The target was a winged helix DNA-binding domain-containing protein from Pseudonocardiaceae.

Target sequence: MSTAPRAVERPDDIPFQSMTELVGQWLAVRLRTFTSERPDPTDLLTELAFGSRIAREAMSGRWCVIAELLCTGAATSWTQLAAAMGVTPAAARDGFHQWLTNQRDLRRDTGTIGLSDEAATELDRLAGAVAW

Starting minibinder sequence: MRRRRFRRKLSRDELVDLLEKLIKAVEFIEENPDKDFGDNLDEIADYLDWIYETDGDLLDDPEVREALRELYEEAKEYGGDFDFLAEKAEKLL

Modelled complex:
Amino acid sequence: MSTAPRAVERPDDIPFQSMTELVGQWLAVRLRTFTSERPDPTDLLTELAFGSRIAREAMSGRWCVIAELLCTGAATSWTQLAAAMGVTPAAARDGFHQWLTNQRDLRRDTGTIGLSDEAATELDRLAGAVAW
Amino acid sequence: MRRRRFRRKLSRDELVDLLEKLIKAVEFIEENPDKDFGDNLDEIADYLDWIYETDGDLLDDPEVREALRELYEEAKEYGGDFDFLAEKAEKLL
Repeated sequence: MSTAPRAVERPDDIPFQSMTELVGQWLAVRLRTFTSERPDPTDLLTELAFGSRIAREAMSGRWCVIAELLCTGAATSWTQLAAAMGVTPAAARDGFHQWLTNQRDLRRDTGTIGLSDEAATELDRLAGAVAW
Repeated sequence: MRRRRFRRKLSRDELVDLLEKLIKAVEFIEENPDKDFGDNLDEIADYLDWIYETDGDLLDDPEVREALRELYEEAKEYGGDFDFLAEKAEKLL
């Protein structure tokens, strides 16, 4: 079964698909807009929407990566982690702490999703042990 | 968060309770759009996959179906990051 294509004006108009598929479509539309003397405004909006969707998808889950680095002992300093994130060390550490608080709040509200108090406390302890 | 999970088969009442908790999680995340809950949406999706794989014989139960329909309709209405949850819930209906 096939469906007619829809204009893509917002990131949320884009159906779920893999990052490889998202990037492929973004590159295709970007090639059209870069090589056109007068790019179609619809293509320009599509390029913005796919680029914004890709950025959002890529940023999702970065705190879980930090949690894994802490748990495995691979994190050597907040300076190292912050450099990888493109932020200051204080922003990285404060953001992780806030993320832990948000995970606790989610678990307390739902009973199943997010981090237990025990898991969040352990991650907070690990974060506090990492040098600046 | 990337750890393999151990999970036993649920009773019908336990499955309804789980689905209601997943609905609460979807609502909480939608109410907090400024907070990064992307991994938690993946967590919800993993529960739905697990239900399909483990508790498929319970999917005909009217209360289970009603909870699944509620999850689907809310995720569909919210759109965006919730679309893939709506897609997964739809497969169970």

Every structure and binding effect described here was computed, not measured.

The first variant carried K24Q, in the binder's first helix, where Lys24 only grazed the target's Asp109 and Thr110. Predicted binding stayed about the same, so the starting design was kept. Glutamine grazed the same residues, which suggested that the lysine's charge contributed little.

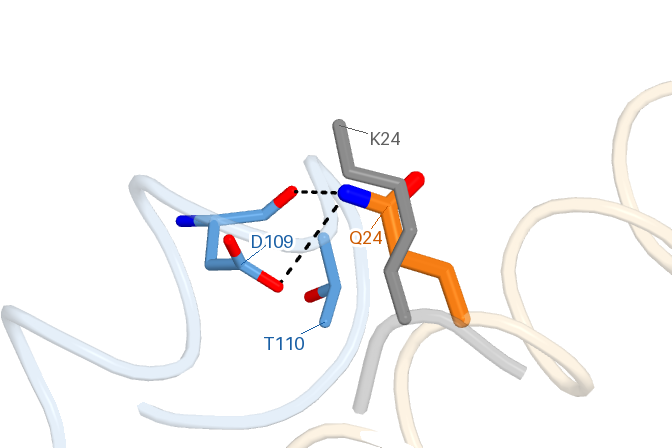
K24Q is shown with the old side chain in gray, the new one in orange, and the target's Asp109 and Thr110 in blue. Throughout, dashed lines are the polar contacts of just the one model drawn; the description keeps to bonds found in a majority of the models.

R2K changed a loop arginine near the binder's N terminus that formed a salt bridge with the target's Glu68. The variant was predicted to bind about as tightly as the starting design and was set aside. Lysine held no lasting contact, so the bridge was probably dispensable.

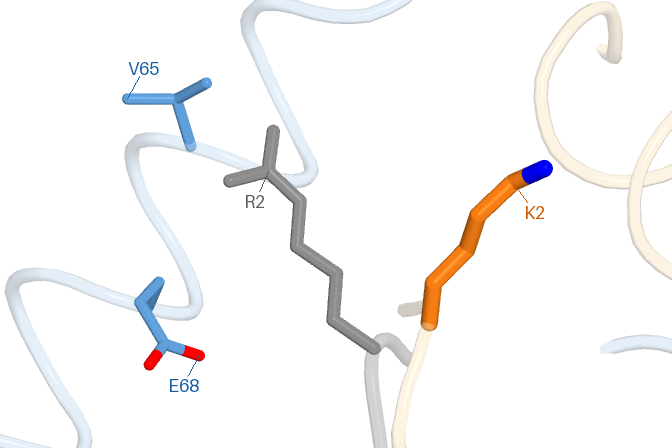
R2K appears with the target's Val65 and Glu68.

D36A trimmed an aspartate in the loop after the binder's first helix, where it rested against the target's Trp63. This variant was predicted to bind far more weakly and was dropped. Alanine made no stable contact, and the binder shifted, its Leu22 leaving the target's Ile113 and its Lys35 leaving the target's Asn102. The aspartate seemed to help hold the binder in position.

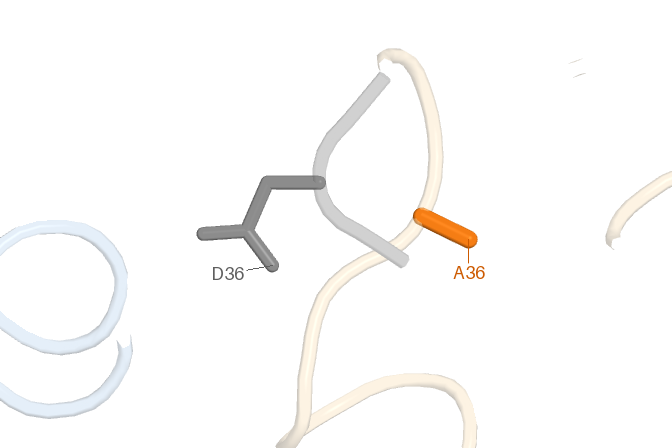
D36A is shown with the old binder laid onto the new pose.

F84M+E87F altered the binder's fourth helix, where Phe84 lay against the target's Phe16 and Glu87 hardly reached it. The pair was predicted to bind more tightly and became the best design so far. Both new side chains met Phe16, and the binder's Asp39 gained a hydrogen bond to the backbone of the target's Cys64. Fuller nonpolar cover for the target's aromatic ring was a plausible reason, though neither edit was tested alone.

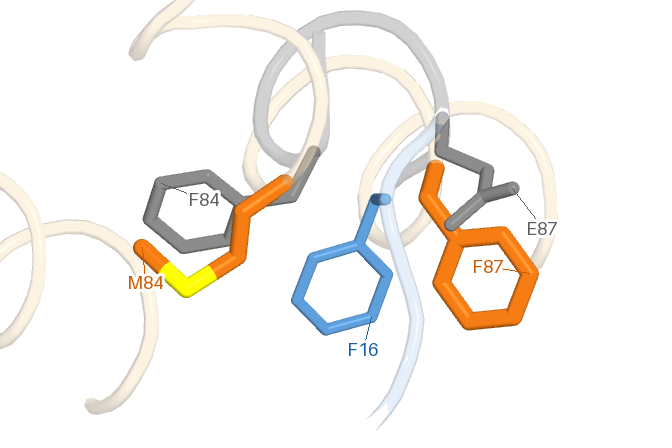
F84M+E87F is drawn with the target's Phe16.

On that background, K21D reversed the charge of a first-helix lysine that leaned on the target's Thr112. Tighter binding was predicted, making this the best design so far. Asp21 kept the contact and hydrogen-bonded to Thr112, while the binder's Tyr47 traded its own hydrogen bond to that threonine for simple packing. The binder's Lys24 also settled against the target's Thr110. A shorter side chain without a positive charge may have fitted better beside this target loop.

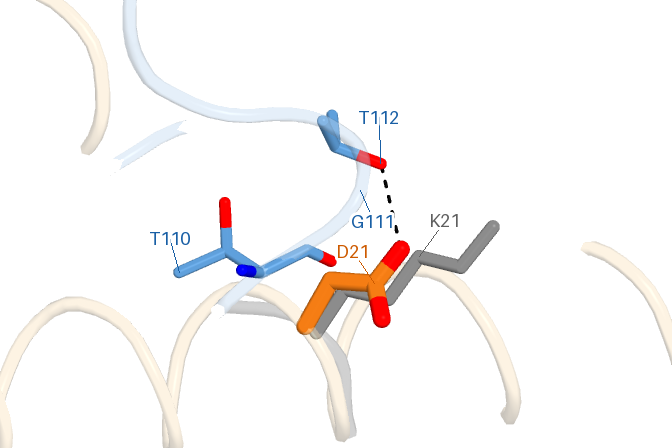
K21D appears beside the target's Thr110, Gly111 and Thr112.

I44F put a ring in place of a second-helix isoleucine that touched the target's Ile113. The variant was predicted to bind more weakly, and isoleucine stayed. Phenylalanine still reached Ile113, but the binder's Leu22 and Asn40 lost hold of it, even as new contacts formed elsewhere. The larger side chain probably crowded the cluster around that target residue.

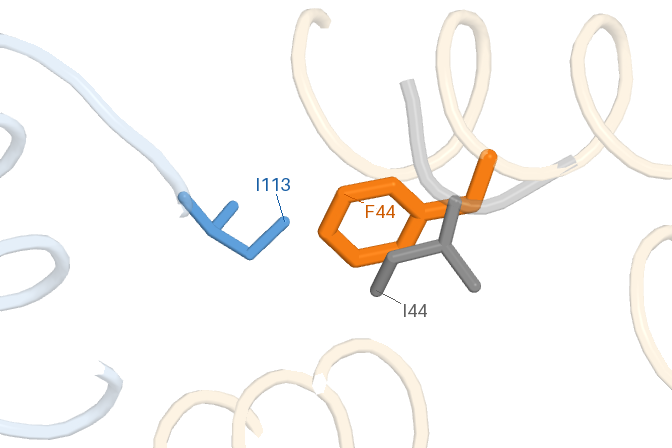
I44F is shown with the target's Ile113.

N40T+Y47T also changed the second helix. The binder's Asn40 had hydrogen-bonded to the target's Gln103 and touched its Leu106 and Ile113, while the binder's Tyr47 lay against the target's Thr112 and Ile113. Predicted binding weakened, and the pair was discarded. Thr40 kept Gln103 and Leu106 but not Ile113, and Thr47 had no lasting partner. The binder's Glu43 and Ile44 also came away from Ile113, so the shorter side chains together seemed to loosen this helix from the target loop.

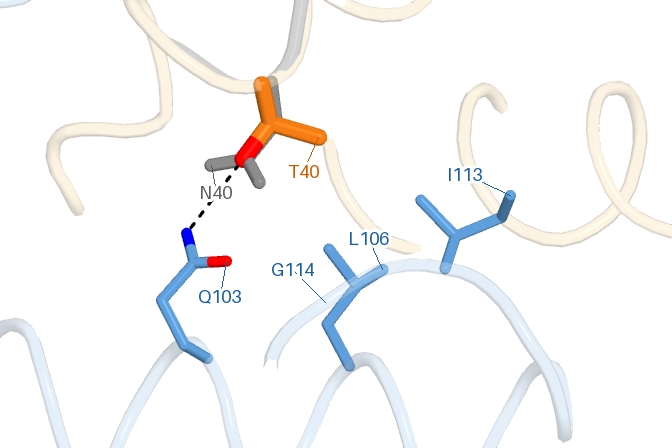
N40T is drawn with the target's Gln103, Leu106, Ile113 and Gly114.

D36L+Y47L replaced the binder's loop aspartate, by now hydrogen-bonded to the target's Trp63, and the tyrosine covering the target's Thr112 and Ile113. This variant was predicted to bind far more weakly and went no further. Leu36 touched Trp63 but had no side-chain atom able to accept a hydrogen bond, and Leu47 scarcely reached Ile113. Either loss could have contributed.

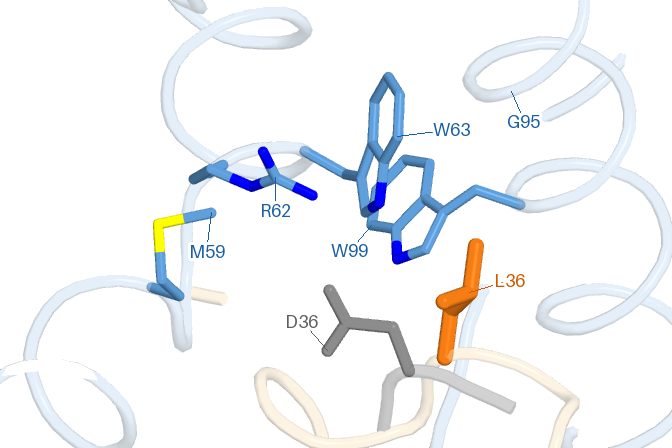
D36L appears among the target's Met59, Arg62, Trp63, Gly95 and Trp99.

G80F+D81E lay at the entrance to the binder's fourth helix. Gly80 had brushed the target's Asp12, while the binder's Asp81 sat near that like charge and formed a salt bridge with the target's Arg56. Predicted binding hardly moved, and neither edit was kept. Phe80 pressed against Asp12, Glu81 found no regular partner, and the binder's Asp36 lost its hydrogen bond to the target's Trp63. Gains and losses may have cancelled.

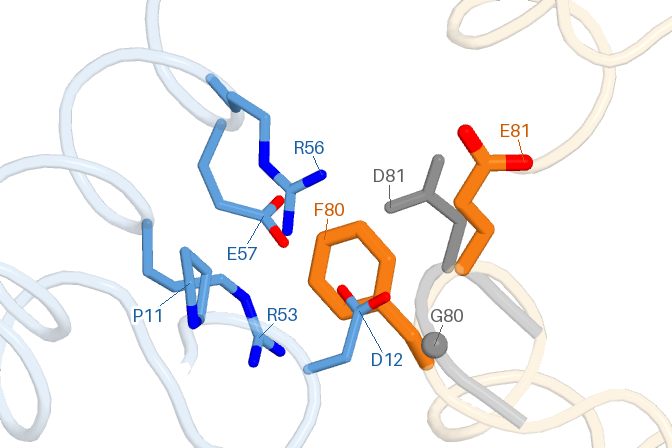
G80F+D81E is shown with the target's Pro11, Asp12, Arg53, Arg56 and Glu57.

D21A removed the first-helix carboxylate that hydrogen-bonded to the target's Thr112. The variant was predicted to bind about as well as the best design so far, which retained Asp21. Alanine only skimmed the target's Thr110, Thr112 and Ile113. The earlier gain from K21D therefore probably owed more to removing lysine than to making a hydrogen bond.

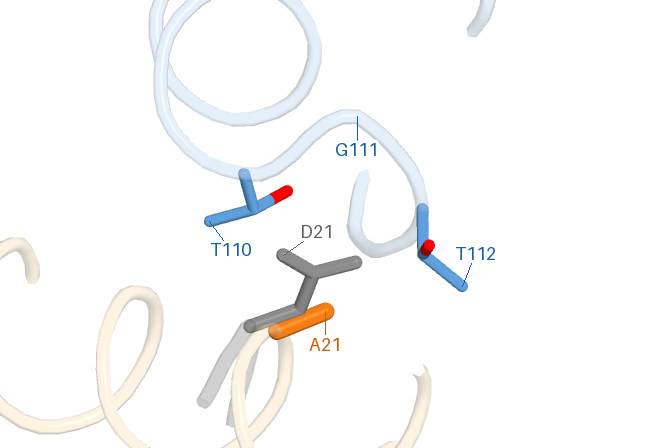
D21A appears beside the target's Thr110, Gly111 and Thr112.

M1F+D39G changed the binder's first residue, which touched the target's Leu115, and a loop aspartate that lay against the target's Gly61, Cys64 and Trp99 and hydrogen-bonded to the Cys64 backbone. The combination was predicted to bind more tightly and became the best design so far. Phe1 met the target's Cys71, and Gly39 made a backbone-to-backbone hydrogen bond with the target's Ser60. The binder's Asp36 gained a salt bridge to the target's Arg62 and, through its backbone, a hydrogen bond to the target's Asn102. Glycine may have let the loop seat better, although the edits were not separated.

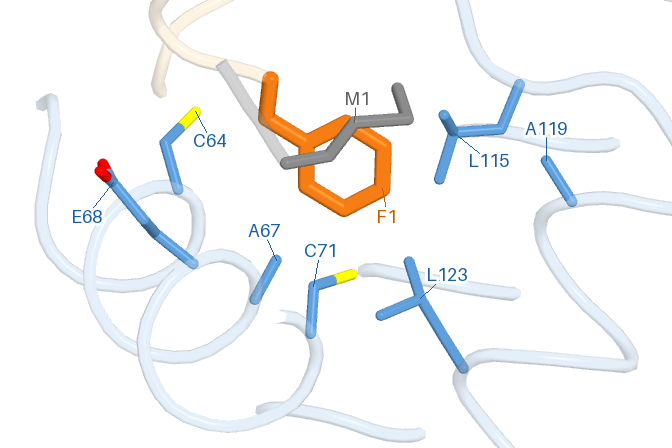
M1F is drawn with target residues including Cys64, Glu68, Cys71 and Leu115.

E43F replaced a second-helix glutamate that touched the target's Ile113 and hydrogen-bonded to the backbone of its Gly114. Weaker binding was predicted, so glutamate remained. The ring touched Ile113 but could not make the hydrogen bond, and the binder's Asn40 and Ile44 lost contact with Ile113. Extra nonpolar bulk was apparently a poor exchange for a polar link to the target's backbone.

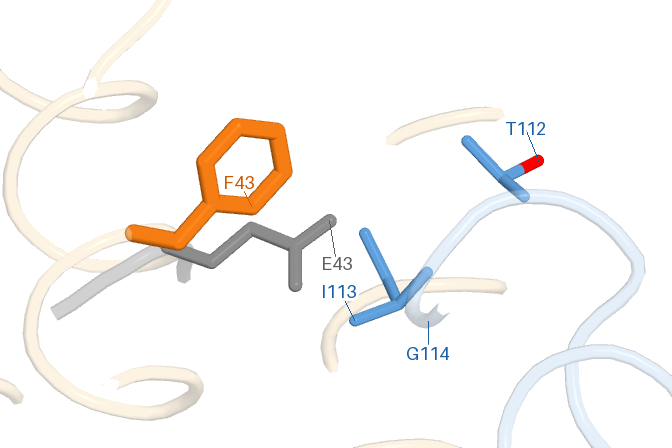
E43F appears with the target's Thr112, Ile113 and Gly114.

K24T+A25H edited neighbors in the binder's first helix, where the lysine rested on the target's Thr110 and the alanine on its Ile113. The variant was predicted to bind far more weakly and was dropped. No reliable arrangement of the complex emerged, so contacts could not explain the result. Since glutamine had been tolerated at position 24, one guess was that histidine overfilled the alanine's space.

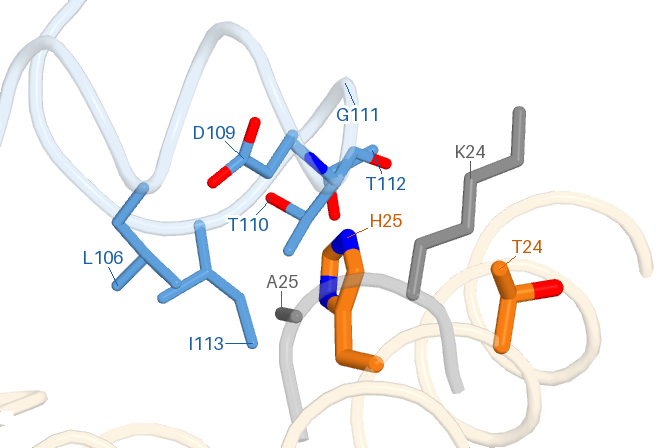
K24T+A25H is shown with target residues including Leu106, Thr110 and Ile113.

F28H+F37M exchanged two binder phenylalanines. Phe28, in the first helix, lay across the target's Asp105, Leu106 and Asp109, and Phe37, in the binder's following loop, touched the target's Asn102 and Leu106. The pair was predicted to bind more weakly and was not kept. His28 hydrogen-bonded to Asp109 but left Asp105, while Met37 kept the old partners. The binder's Ile29 lost Leu106, and the loop's backbone hydrogen bonds rearranged. Thinner nonpolar cover over Leu106 was a possible cause.

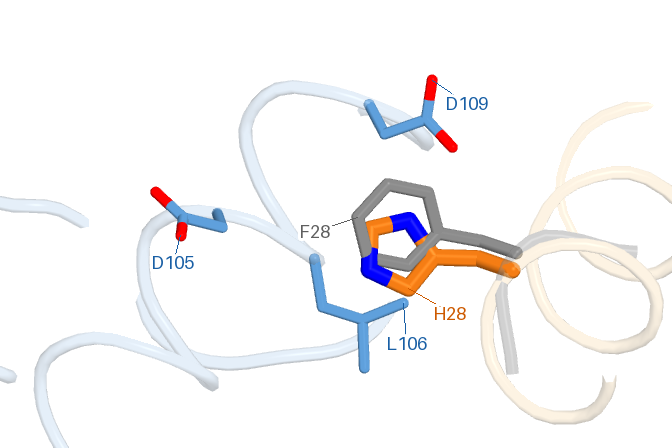
F28H is drawn with the target's Asp105, Leu106 and Asp109.

F1V+F28I replaced the binder's rings against the target's Cys71 and against its Asp105, Leu106 and Asp109. Predicted binding was essentially unchanged, and the best design so far stood. Val1 had no persistent contact, while Ile28 kept Leu106 and Asp109. Neither ring seemed essential, which hinted, without proving it, that D39G had mattered more than M1F.

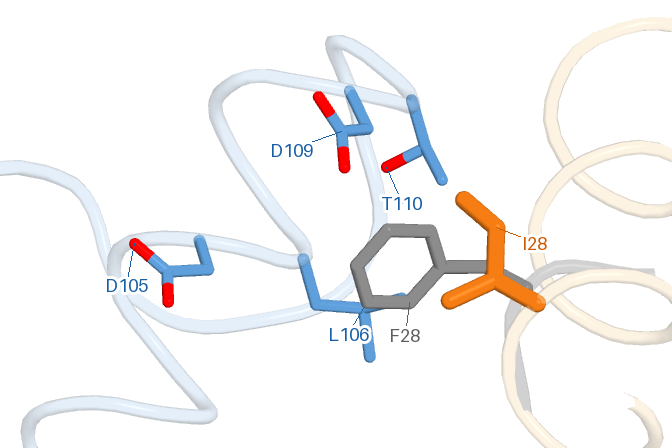
F28I appears with the target's Asp105, Leu106, Asp109 and Thr110.

D36W replaced the binder's loop aspartate, now linked to the target's Arg62, Trp63 and Asn102. Binding was predicted to be far weaker, and the edit was rejected. Tryptophan lay against the target's Leu106 and Ile113 instead, and the binder shifted, breaking the hydrogen bond from its Asp21 to the target's Thr112. Every variant lacking Asp36 had fared much worse, suggesting that its small, charged side chain anchored the loop.

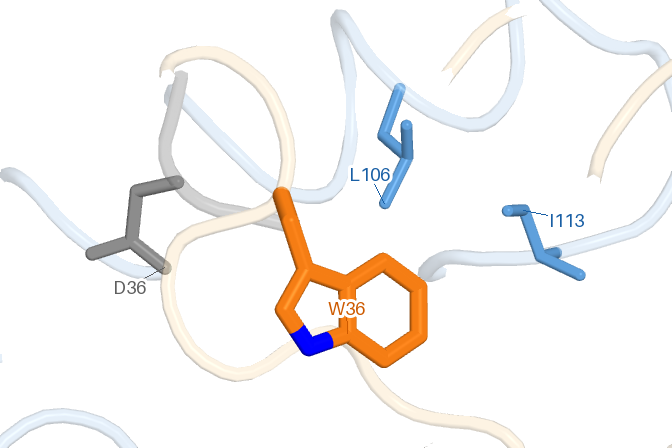
D36W is shown with the target's Leu106 and Ile113, with the old binder laid onto the new pose.

The best design overall carried M1F+K21D+D39G+F84M+E87F and was predicted to bind far more tightly than the starting design, with a confidently modelled interface.

Final sequence: FRRRRFRRKLSRDELVDLLEDLIKAVEFIEENPDKDFGGNLDEIADYLDWIYETDGDLLDDPEVREALRELYEEAKEYGGDFDMLAFKAEKLL

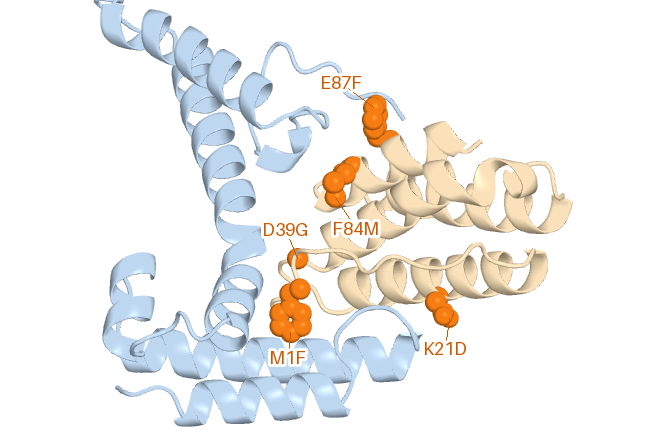
The whole final complex is shown with the target in pale blue, the binder in pale orange, and side chains that differ from the start as orange spheres.

Above all, the predictions favored aspartate at binder position 36, facing the target's Arg62 and Trp63, in a loop whose Gly38 and Gly39 offered backbone hydrogen bonds to the target's Trp99 and Ser60. They also favored a close fit around the target's Ile113, supplied by the binder's Leu22, Ala25, Ile44 and Tyr47, with its polar Asn40 and Glu43 bonding to the target's Gln103 and Gly114 backbone. Nonpolar side chains suited binder positions 28 and 37, over the target's Leu106, and positions 84 and 87, over its Phe16. At binder position 21, a short side chain did better than lysine, while positions 1, 2, 80 and 81 appeared more forgiving.

The changes to avoid, by these predictions, were replacing the binder's Asp36 and putting bulky rings at positions 43 and 44. Paired edits also cautioned, less directly, against enlarging its Ala25, shortening its Tyr47 or making position 28 polar.